One leucine, on a helix of the DNA primase from Salmonella enterica, lay within reach of CDR1, CDR2 and the framework of the nanobody designed against it. All structures and effects on binding described here are a model's predictions, not measurements.

Target sequence: MTDILEIIRPHVHLERQGKNYVGLCPFHQEKTPSFTVDPSEQTFCCLGCGAHGDAGEFAKLMLMKGAGAVLNVKPSCRTEFHWSRCRSA

Starting nanobody: QVQLQESGGGLVQAGGSLRLSCAASGTISNFGLSGWYRQAPGKQREWVAGILLGMPPLYADFVKGRFTISRDNAKNTVFLQMNSLKPEDTAVYYCNRRGGLEDGGNDPWGKGTQVTVSS

Predicted structure:
């Protein structure tokens, strides 16, 4: 299994913030970093657009955005992450 | 000038096969993301298959095992093997490759390659 940080880091500039990593979301336009990677859970979440999941979901979303696909922007992070990590923005 | 060239399309009967190629010039071995997309008239371009470096190949749900994406490590080329073709696969197929952190490289879409599947 490949570390989610090694999967995401080539595509998103990440800065360490405590135990997590934060950057600008690659799936929607924003100026304030809302894209969070949790290396202990091997997941990501974006509070701005609601994108979330594991490394496989990240890869799928990155590939789908190349087609101009409409990504799901509803806040669905609660079902897979602690909501408090995803709500700040 | 760096360009992507799709080839391998054509007219084929349902159930047939085609192999698409996407050749790129220049030094693109560092691109972390390579994909095939398609667009039928009057429809939005949709993702078909792709490789993100470090992950196994991924496919859209409609592929259902019929297509296989691969890379030729020596030639900066990405392929799409398309088997069991259906009339609904009729579209212009495009290759796209992106260089990771930069979203706005000046890599336009190519002209694509037409795939037409007759019933």

Numbering runs sequentially along each chain, with no antibody scheme. That leucine, the target's Leu63, touched the nanobody's Leu33, Trp47 and Leu58, and its backbone made a hydrogen bond with the nanobody's Tyr37. CDR3 lay along the target's Pro10 to His13. A script chose the changes, always in the nanobody, and each trial was compared with the working design, the best so far.

## Trial 1: G32D+L52Q+L58G

In CDR1, Gly32 grazed the target's His11. In CDR2, Leu52 packed against the target's His11, Phe58, Ala59 and Met62, and Leu58 against its Ala59, Lys60 and Leu63. Computed binding went down sharply, with no reliable pose. Giving up both leucines probably stripped cover from a largely nonpolar surface.

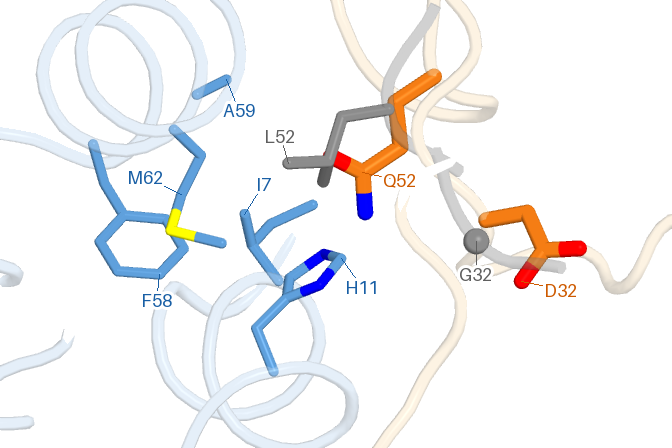
L52Q and G32D near the target's Ile7, His11, Phe58, Ala59 and Met62, with old side chains gray, new ones orange and target residues blue. These views use one predicted model apiece and draw its polar contacts as dashes; the text follows the consensus of the predictions, so the two can differ.

## Trial 2: G32L+M55L

Gly32 had little hold on the target's His11, while Met55 in CDR2 rested on its Ile7 and Ala55. Predicted affinity rose, and this became the working design. Leu55 kept the methionine's partners, and Leu32 and Leu33 now packed against the target's His11. That added cover may have outweighed a lost hydrogen bond between Gly54 and the target's Thr2.

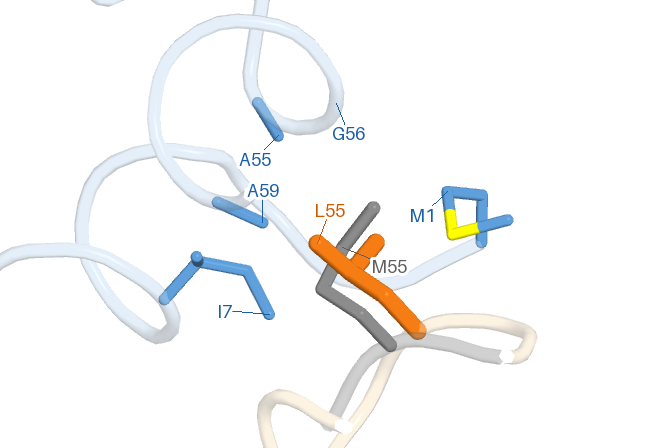
M55L beside the target's Ile7, Ala55, Gly56 and Ala59.

## Trial 3: S34R+L58Y+G100F

Ser34 in CDR1 brushed the target's Leu63, Leu58 lay on the same helix, and Gly100 in CDR3 skimmed the target's Pro10. The result was a large predicted loss. Tyr58 hydrogen-bonded to the backbone of the target's Gly56, but the pose shifted, and Leu32 and Leu52 left the target's His11. The added bulk may have pushed the nanobody out of place.

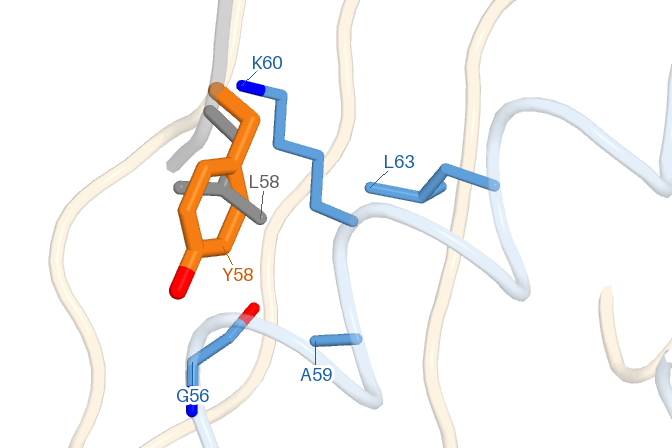
L58Y with the target's Gly56, Ala59, Lys60 and Leu63.

## Trial 4: L52F+L53K+L55V

Leu52 sat among the target's Ile7, His11, Phe58 and Ala59. Leu53 hardly reached the target's Ile7, and Leu55 touched its Ile7 and Ala55. The variant was superior by the score, so all three changes were carried forward.

Phe52 kept the leucine's partners and extended to the target's Met62 and Leu63. Val55 packed on the target's Ile7 and Ala59, while Lys53 stayed peripheral. The ring plausibly filled this nonpolar patch better, though its effect was not isolated.

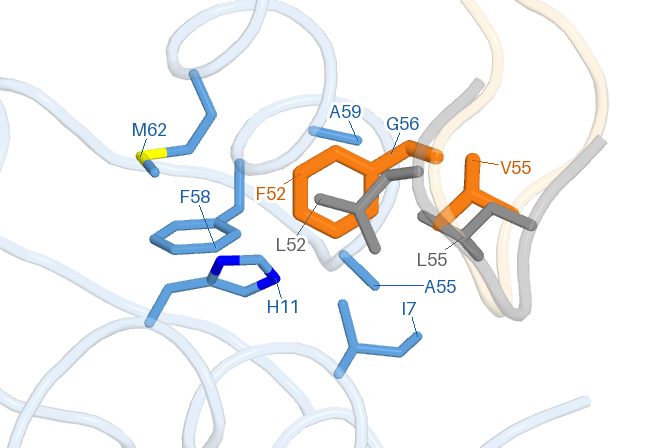
L52F and L55V among the target's Ile7, His11, Phe58, Ala59 and Met62.

## Trial 5: G35F+G50D+G100A

Gly35 in CDR1 and Gly50 in CDR2 just reached the target's Leu63, as Gly100 did its Pro10 and His11. By the model, this variant was far less likely to bind, and its placement was uncertain. Glycines can matter for the space they leave, and a ring or a charge may have crowded the target's leucine.

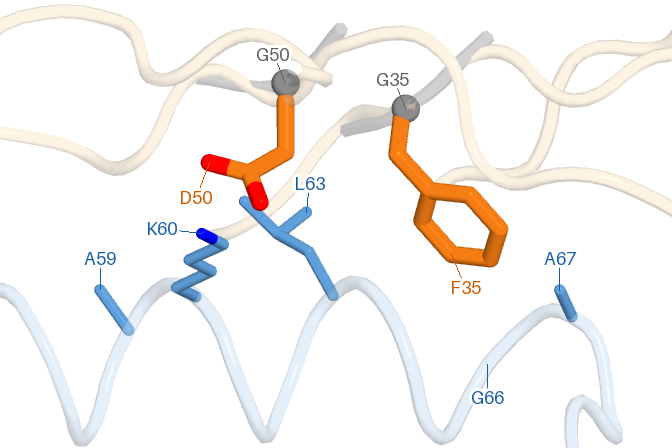
G35F and G50D, laid onto the earlier pose, near the target's Ala59, Lys60, Leu63 and Gly66.

## Trial 6: G50N+L101G

Gly50 bordered the target's Leu63. Leu101 in CDR3 packed along the target's His11, Val12 and His13 and made a backbone hydrogen bond with its Pro10. Predicted affinity fell steeply, and no dependable pose emerged. Crowding at position 50 or the loss of CDR3's packing side chain could each explain it.

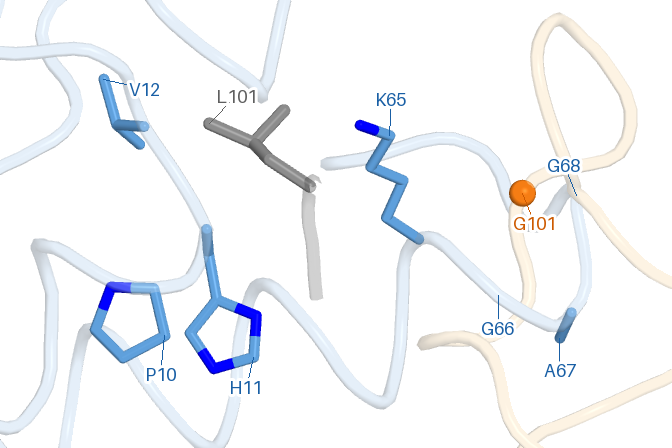
L101G, laid onto the earlier pose, by the target's Pro10, His11 and Val12.

## Trial 7: L33Y+S34W

Leu33 packed against the target's Met62 and Leu63, and Ser34 only grazed the latter. Computed binding stayed about level, and the working design stood. Tyr33 packed only on the target's Leu63, and Trp34 found no stable partner. A new salt bridge from the framework's Asp61 to the target's Lys60 may have offset lost hydrogen bonds from Arg98 and Leu101.

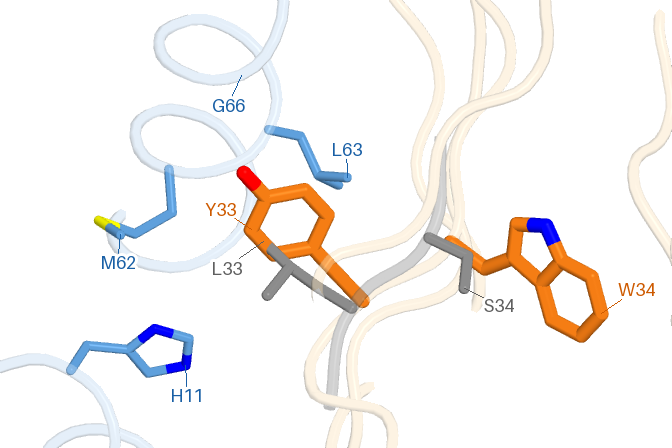
L33Y and S34W near the target's His11, Met62, Leu63 and Gly66.

## Trial 8: S34L+G50D

Ser34 and Gly50 both made only glancing contact with the target's Leu63. The variant was far inferior by the score and could not be placed with confidence. As in trials 5 and 6, a polar side chain had replaced Gly50, suggesting little room for one against this nonpolar helix face.

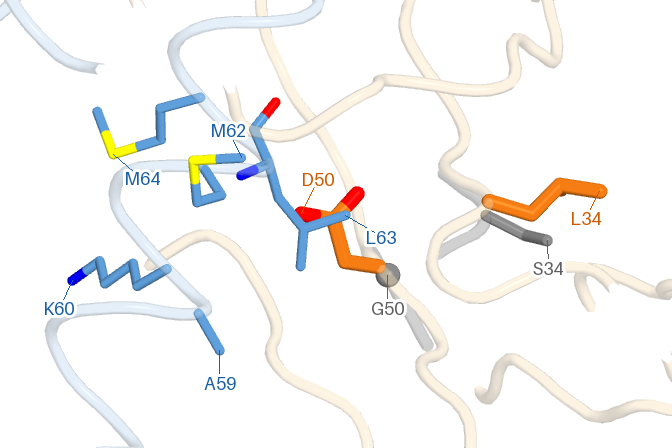
G50D and S34L, laid onto the earlier pose, near the target's Ala59, Lys60, Met62 and Leu63.

## Trial 9: L32A+S34R

Leu32 covered the target's Pro10 and His11, while Ser34 sat at the fringe of its Leu63. Computed binding went down. Ala32 held no lasting contact, Arg34 added none of substance, and Phe52 lost the target's His11, Phe58 and Ala59. Shortening the leucine may have loosened the neighbouring packing, although the arginine could have contributed.

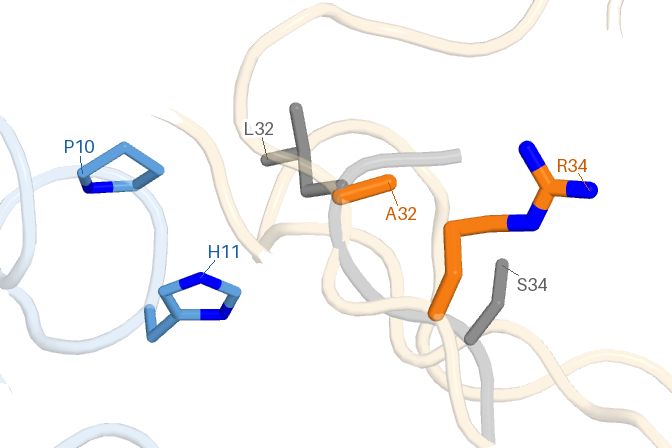
L32A and S34R with the target's Pro10 and His11.

## Trial 10: S34L+G100I

Ser34 lightly touched the target's Leu63, and Gly100 its Pro10 and His11. Predicted affinity barely moved, so neither change was kept. Both new side chains stayed marginal, and small gains elsewhere appeared to balance small losses. Since S34L was tolerated here, G50D was the likelier cause of the drop in trial 8.

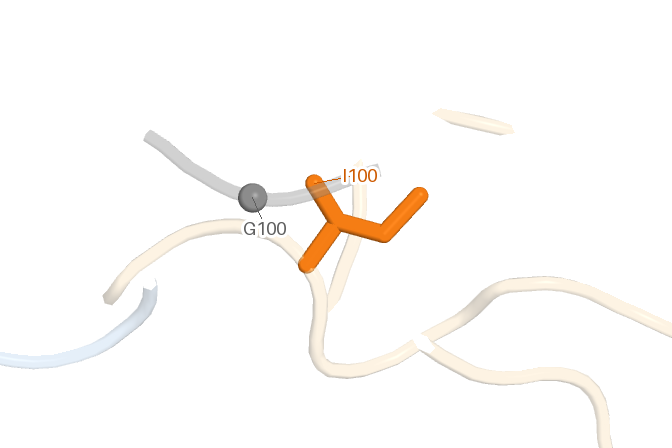
G100I, with the old binder laid onto the new pose and no target residue close enough to draw.

## Trial 11: L32N+G100I

Leu32 packed on the target's Pro10 and His11, which Gly100 only skirted. This pair brought a predicted loss. Asn32 made little contact, and Leu101 lost its backbone bond and its packing on the target's His11 and Val12. G100I had been tolerated in trial 10, which points toward the missing nonpolar bulk at position 32.

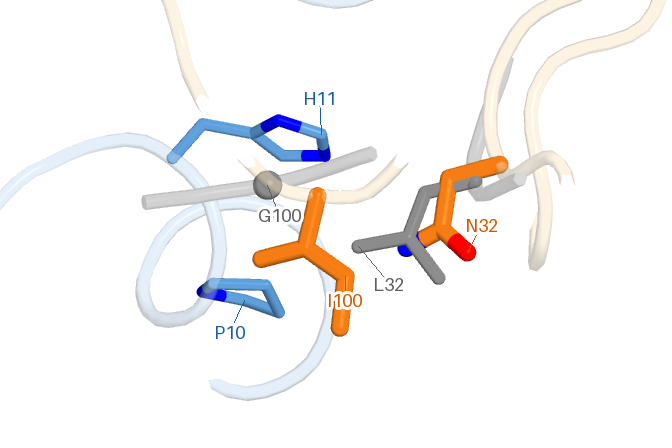
L32N and G100I near the target's Pro10 and His11.

## Trial 12: L58G+R98A

Leu58 spanned the target's Ala59, Lys60 and Leu63, and Arg98 in CDR3 hydrogen-bonded to the backbone of its Met62. The model rated the variant much less likely to bind and gave no trustworthy pose. The arginine's bond had vanished at little cost in trials 7 and 10, so the leucine's lost packing seems the stronger suspect.

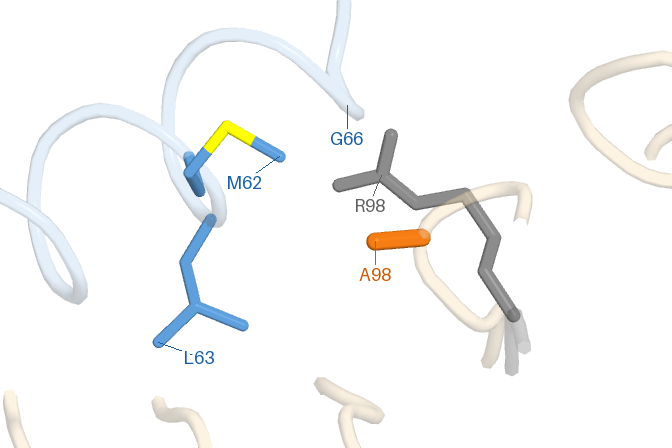
R98A, laid onto the earlier pose, beside the target's Met62, Leu63 and Gly66.

## Trial 13: L33I+L101Y+N106D

Leu33 touched the target's Met62 and Leu63, Leu101 lined its Pro10 to His13 stretch, and Asn106 in CDR3 had no regular partner. The variant was roughly even by the score and was set aside. Tyr101 preserved the backbone bond and packing, adding a hydrogen bond to the target's His13. Ile33 traded the target's Met62 for its His11, and Phe52 lost its Leu63 contact, perhaps cancelling any benefit.

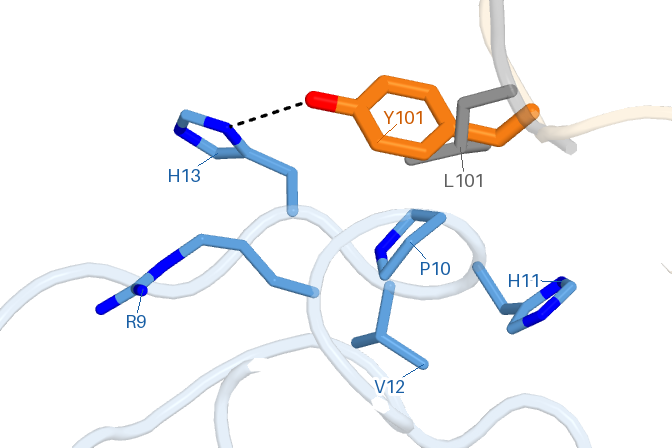
L101Y along the target's Arg9, Pro10, His11, Val12 and His13.

## Trial 14: F52L+V55F+G100Y

Phe52 reached from the target's Ile7 and His11 across to its Leu63. Val55 touched the target's Ile7 and Ala59, and Gly100 brushed its Pro10 and His11. Predicted affinity fell a long way. Phe55 widened its contacts, but Leu52 lost the target's Ile7, Met62 and Leu63. Tyr100 found no partner, and Leu101's backbone bond disappeared, so both CDR2 and CDR3 probably fitted less well.

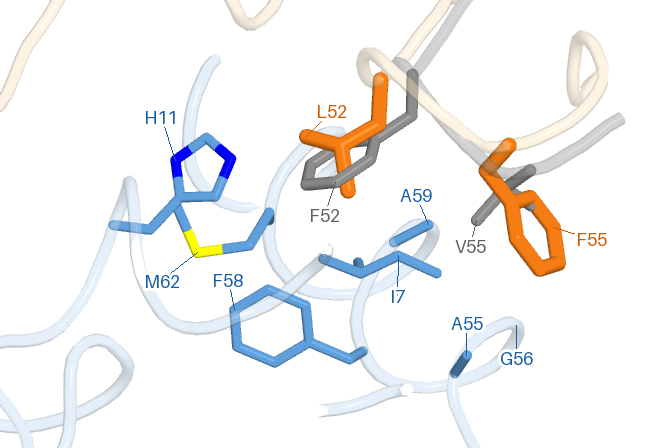
F52L and V55F among the target's Ile7, His11, Ala55, Phe58, Ala59 and Met62.

## Trial 15: L33Y+N106D

Leu33 rested on the target's Met62 and Leu63, while Asn106 made no steady contact. Computed binding went up, and the pair entered the working design. Tyr33 kept both partners and also reached the target's His11, even as Arg98 lost its hydrogen bond.

The ring may have helped by bridging the two sides of the site. It had not done so next to Trp34 in trial 7, however, and contacts cannot explain any contribution from Asp106, which still had no partner.

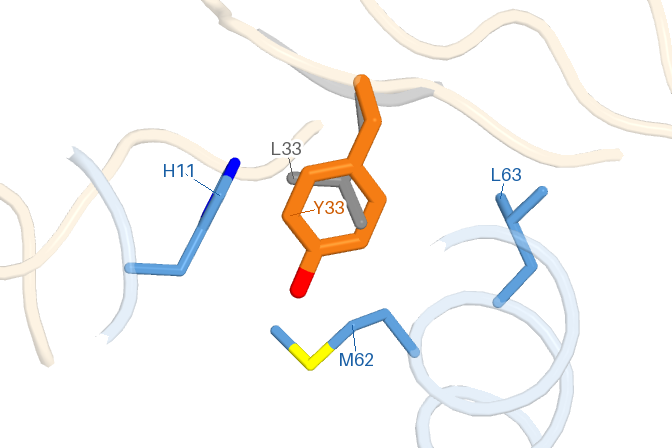
L33Y with the target's His11, Met62 and Leu63.

## Trial 16: G35S+L58W

Gly35 lay just within reach of the target's Leu63, and Leu58 packed on its Ala59, Lys60 and Leu63. A heavy predicted loss followed, with no credible pose. Either larger side chain could have crowded the helix. Smaller and larger replacements for Leu58 had now both fared poorly, though always alongside other changes.

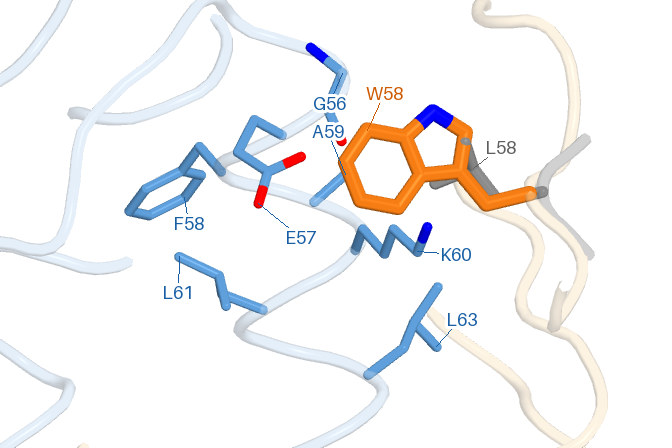
L58W, laid onto the earlier pose, against the target's Gly56, Ala59, Lys60 and Leu63.

## Trial 17: G100L+L101Q

Gly100 grazed the target's Pro10 and His11, and Leu101 held the stretch from its Pro10 to His13. The variant was inferior by the score. Neither new residue kept a stable contact, and Tyr33 lost the target's Met62. Glutamine probably offered too little nonpolar surface to hold CDR3 in place, though Leu100 may also have altered the loop.

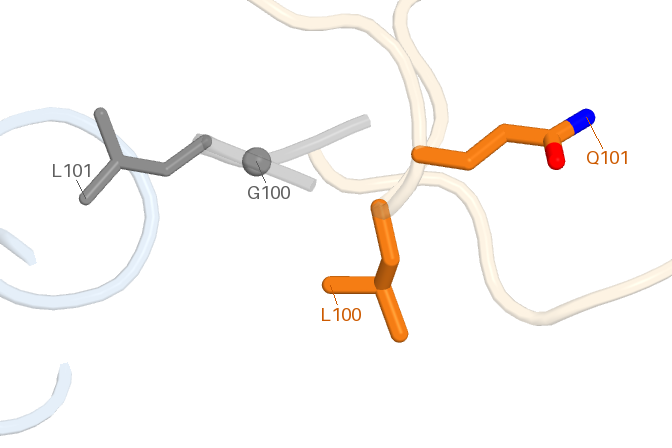
L101Q and G100L, with the old binder laid onto the new pose and no target residue close enough to draw.

## What the target wants

The best design came from trial 15 and differed from the start by G32L+L33Y+L52F+L53K+M55V+N106D. Its predicted binding was far stronger than the starting nanobody's, and its interface was modelled with confidence.

Final nanobody: QVQLQESGGGLVQAGGSLRLSCAASGTISNFLYSGWYRQAPGKQREWVAGIFKGVPPLYADFVKGRFTISRDNAKNTVFLQMNSLKPEDTAVYYCNRRGGLEDGGDDPWGKGTQVTVSS

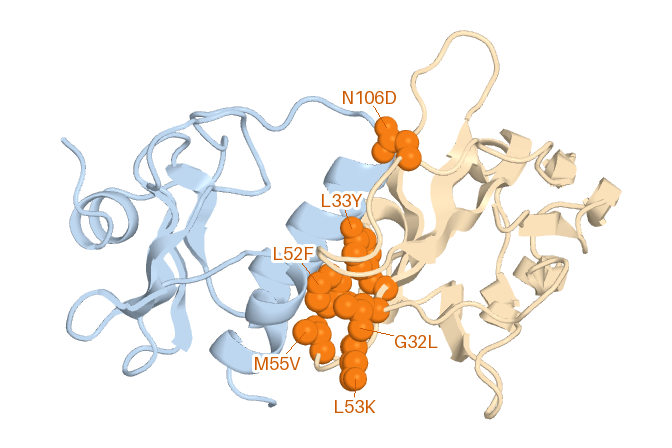
The final complex, with the target pale blue, the nanobody pale orange and side chains that differ from the start as orange spheres.

The predictions favored broad nonpolar cover of the target's His11 and its Ala59 to Leu63 helix face. On the nanobody, that meant leucine at 32, aromatic rings at 33 and 52, a compact nonpolar residue at 55 and leucine at 58. Position 101 suited leucine or tyrosine, with its backbone bonded to the target's Pro10. The framework's Tyr37 and Trp47, never varied, flanked the target's Leu63, and Asp61 paired with its Lys60.

With the caution that changes always came in groups, the predictions argued against small or polar residues at 32, 52, 58 and 101, large rings at 58 and 100, and arginine at 34. Glycine remained the favored choice at 35 and 50, where it probably leaves room for the target's Leu63.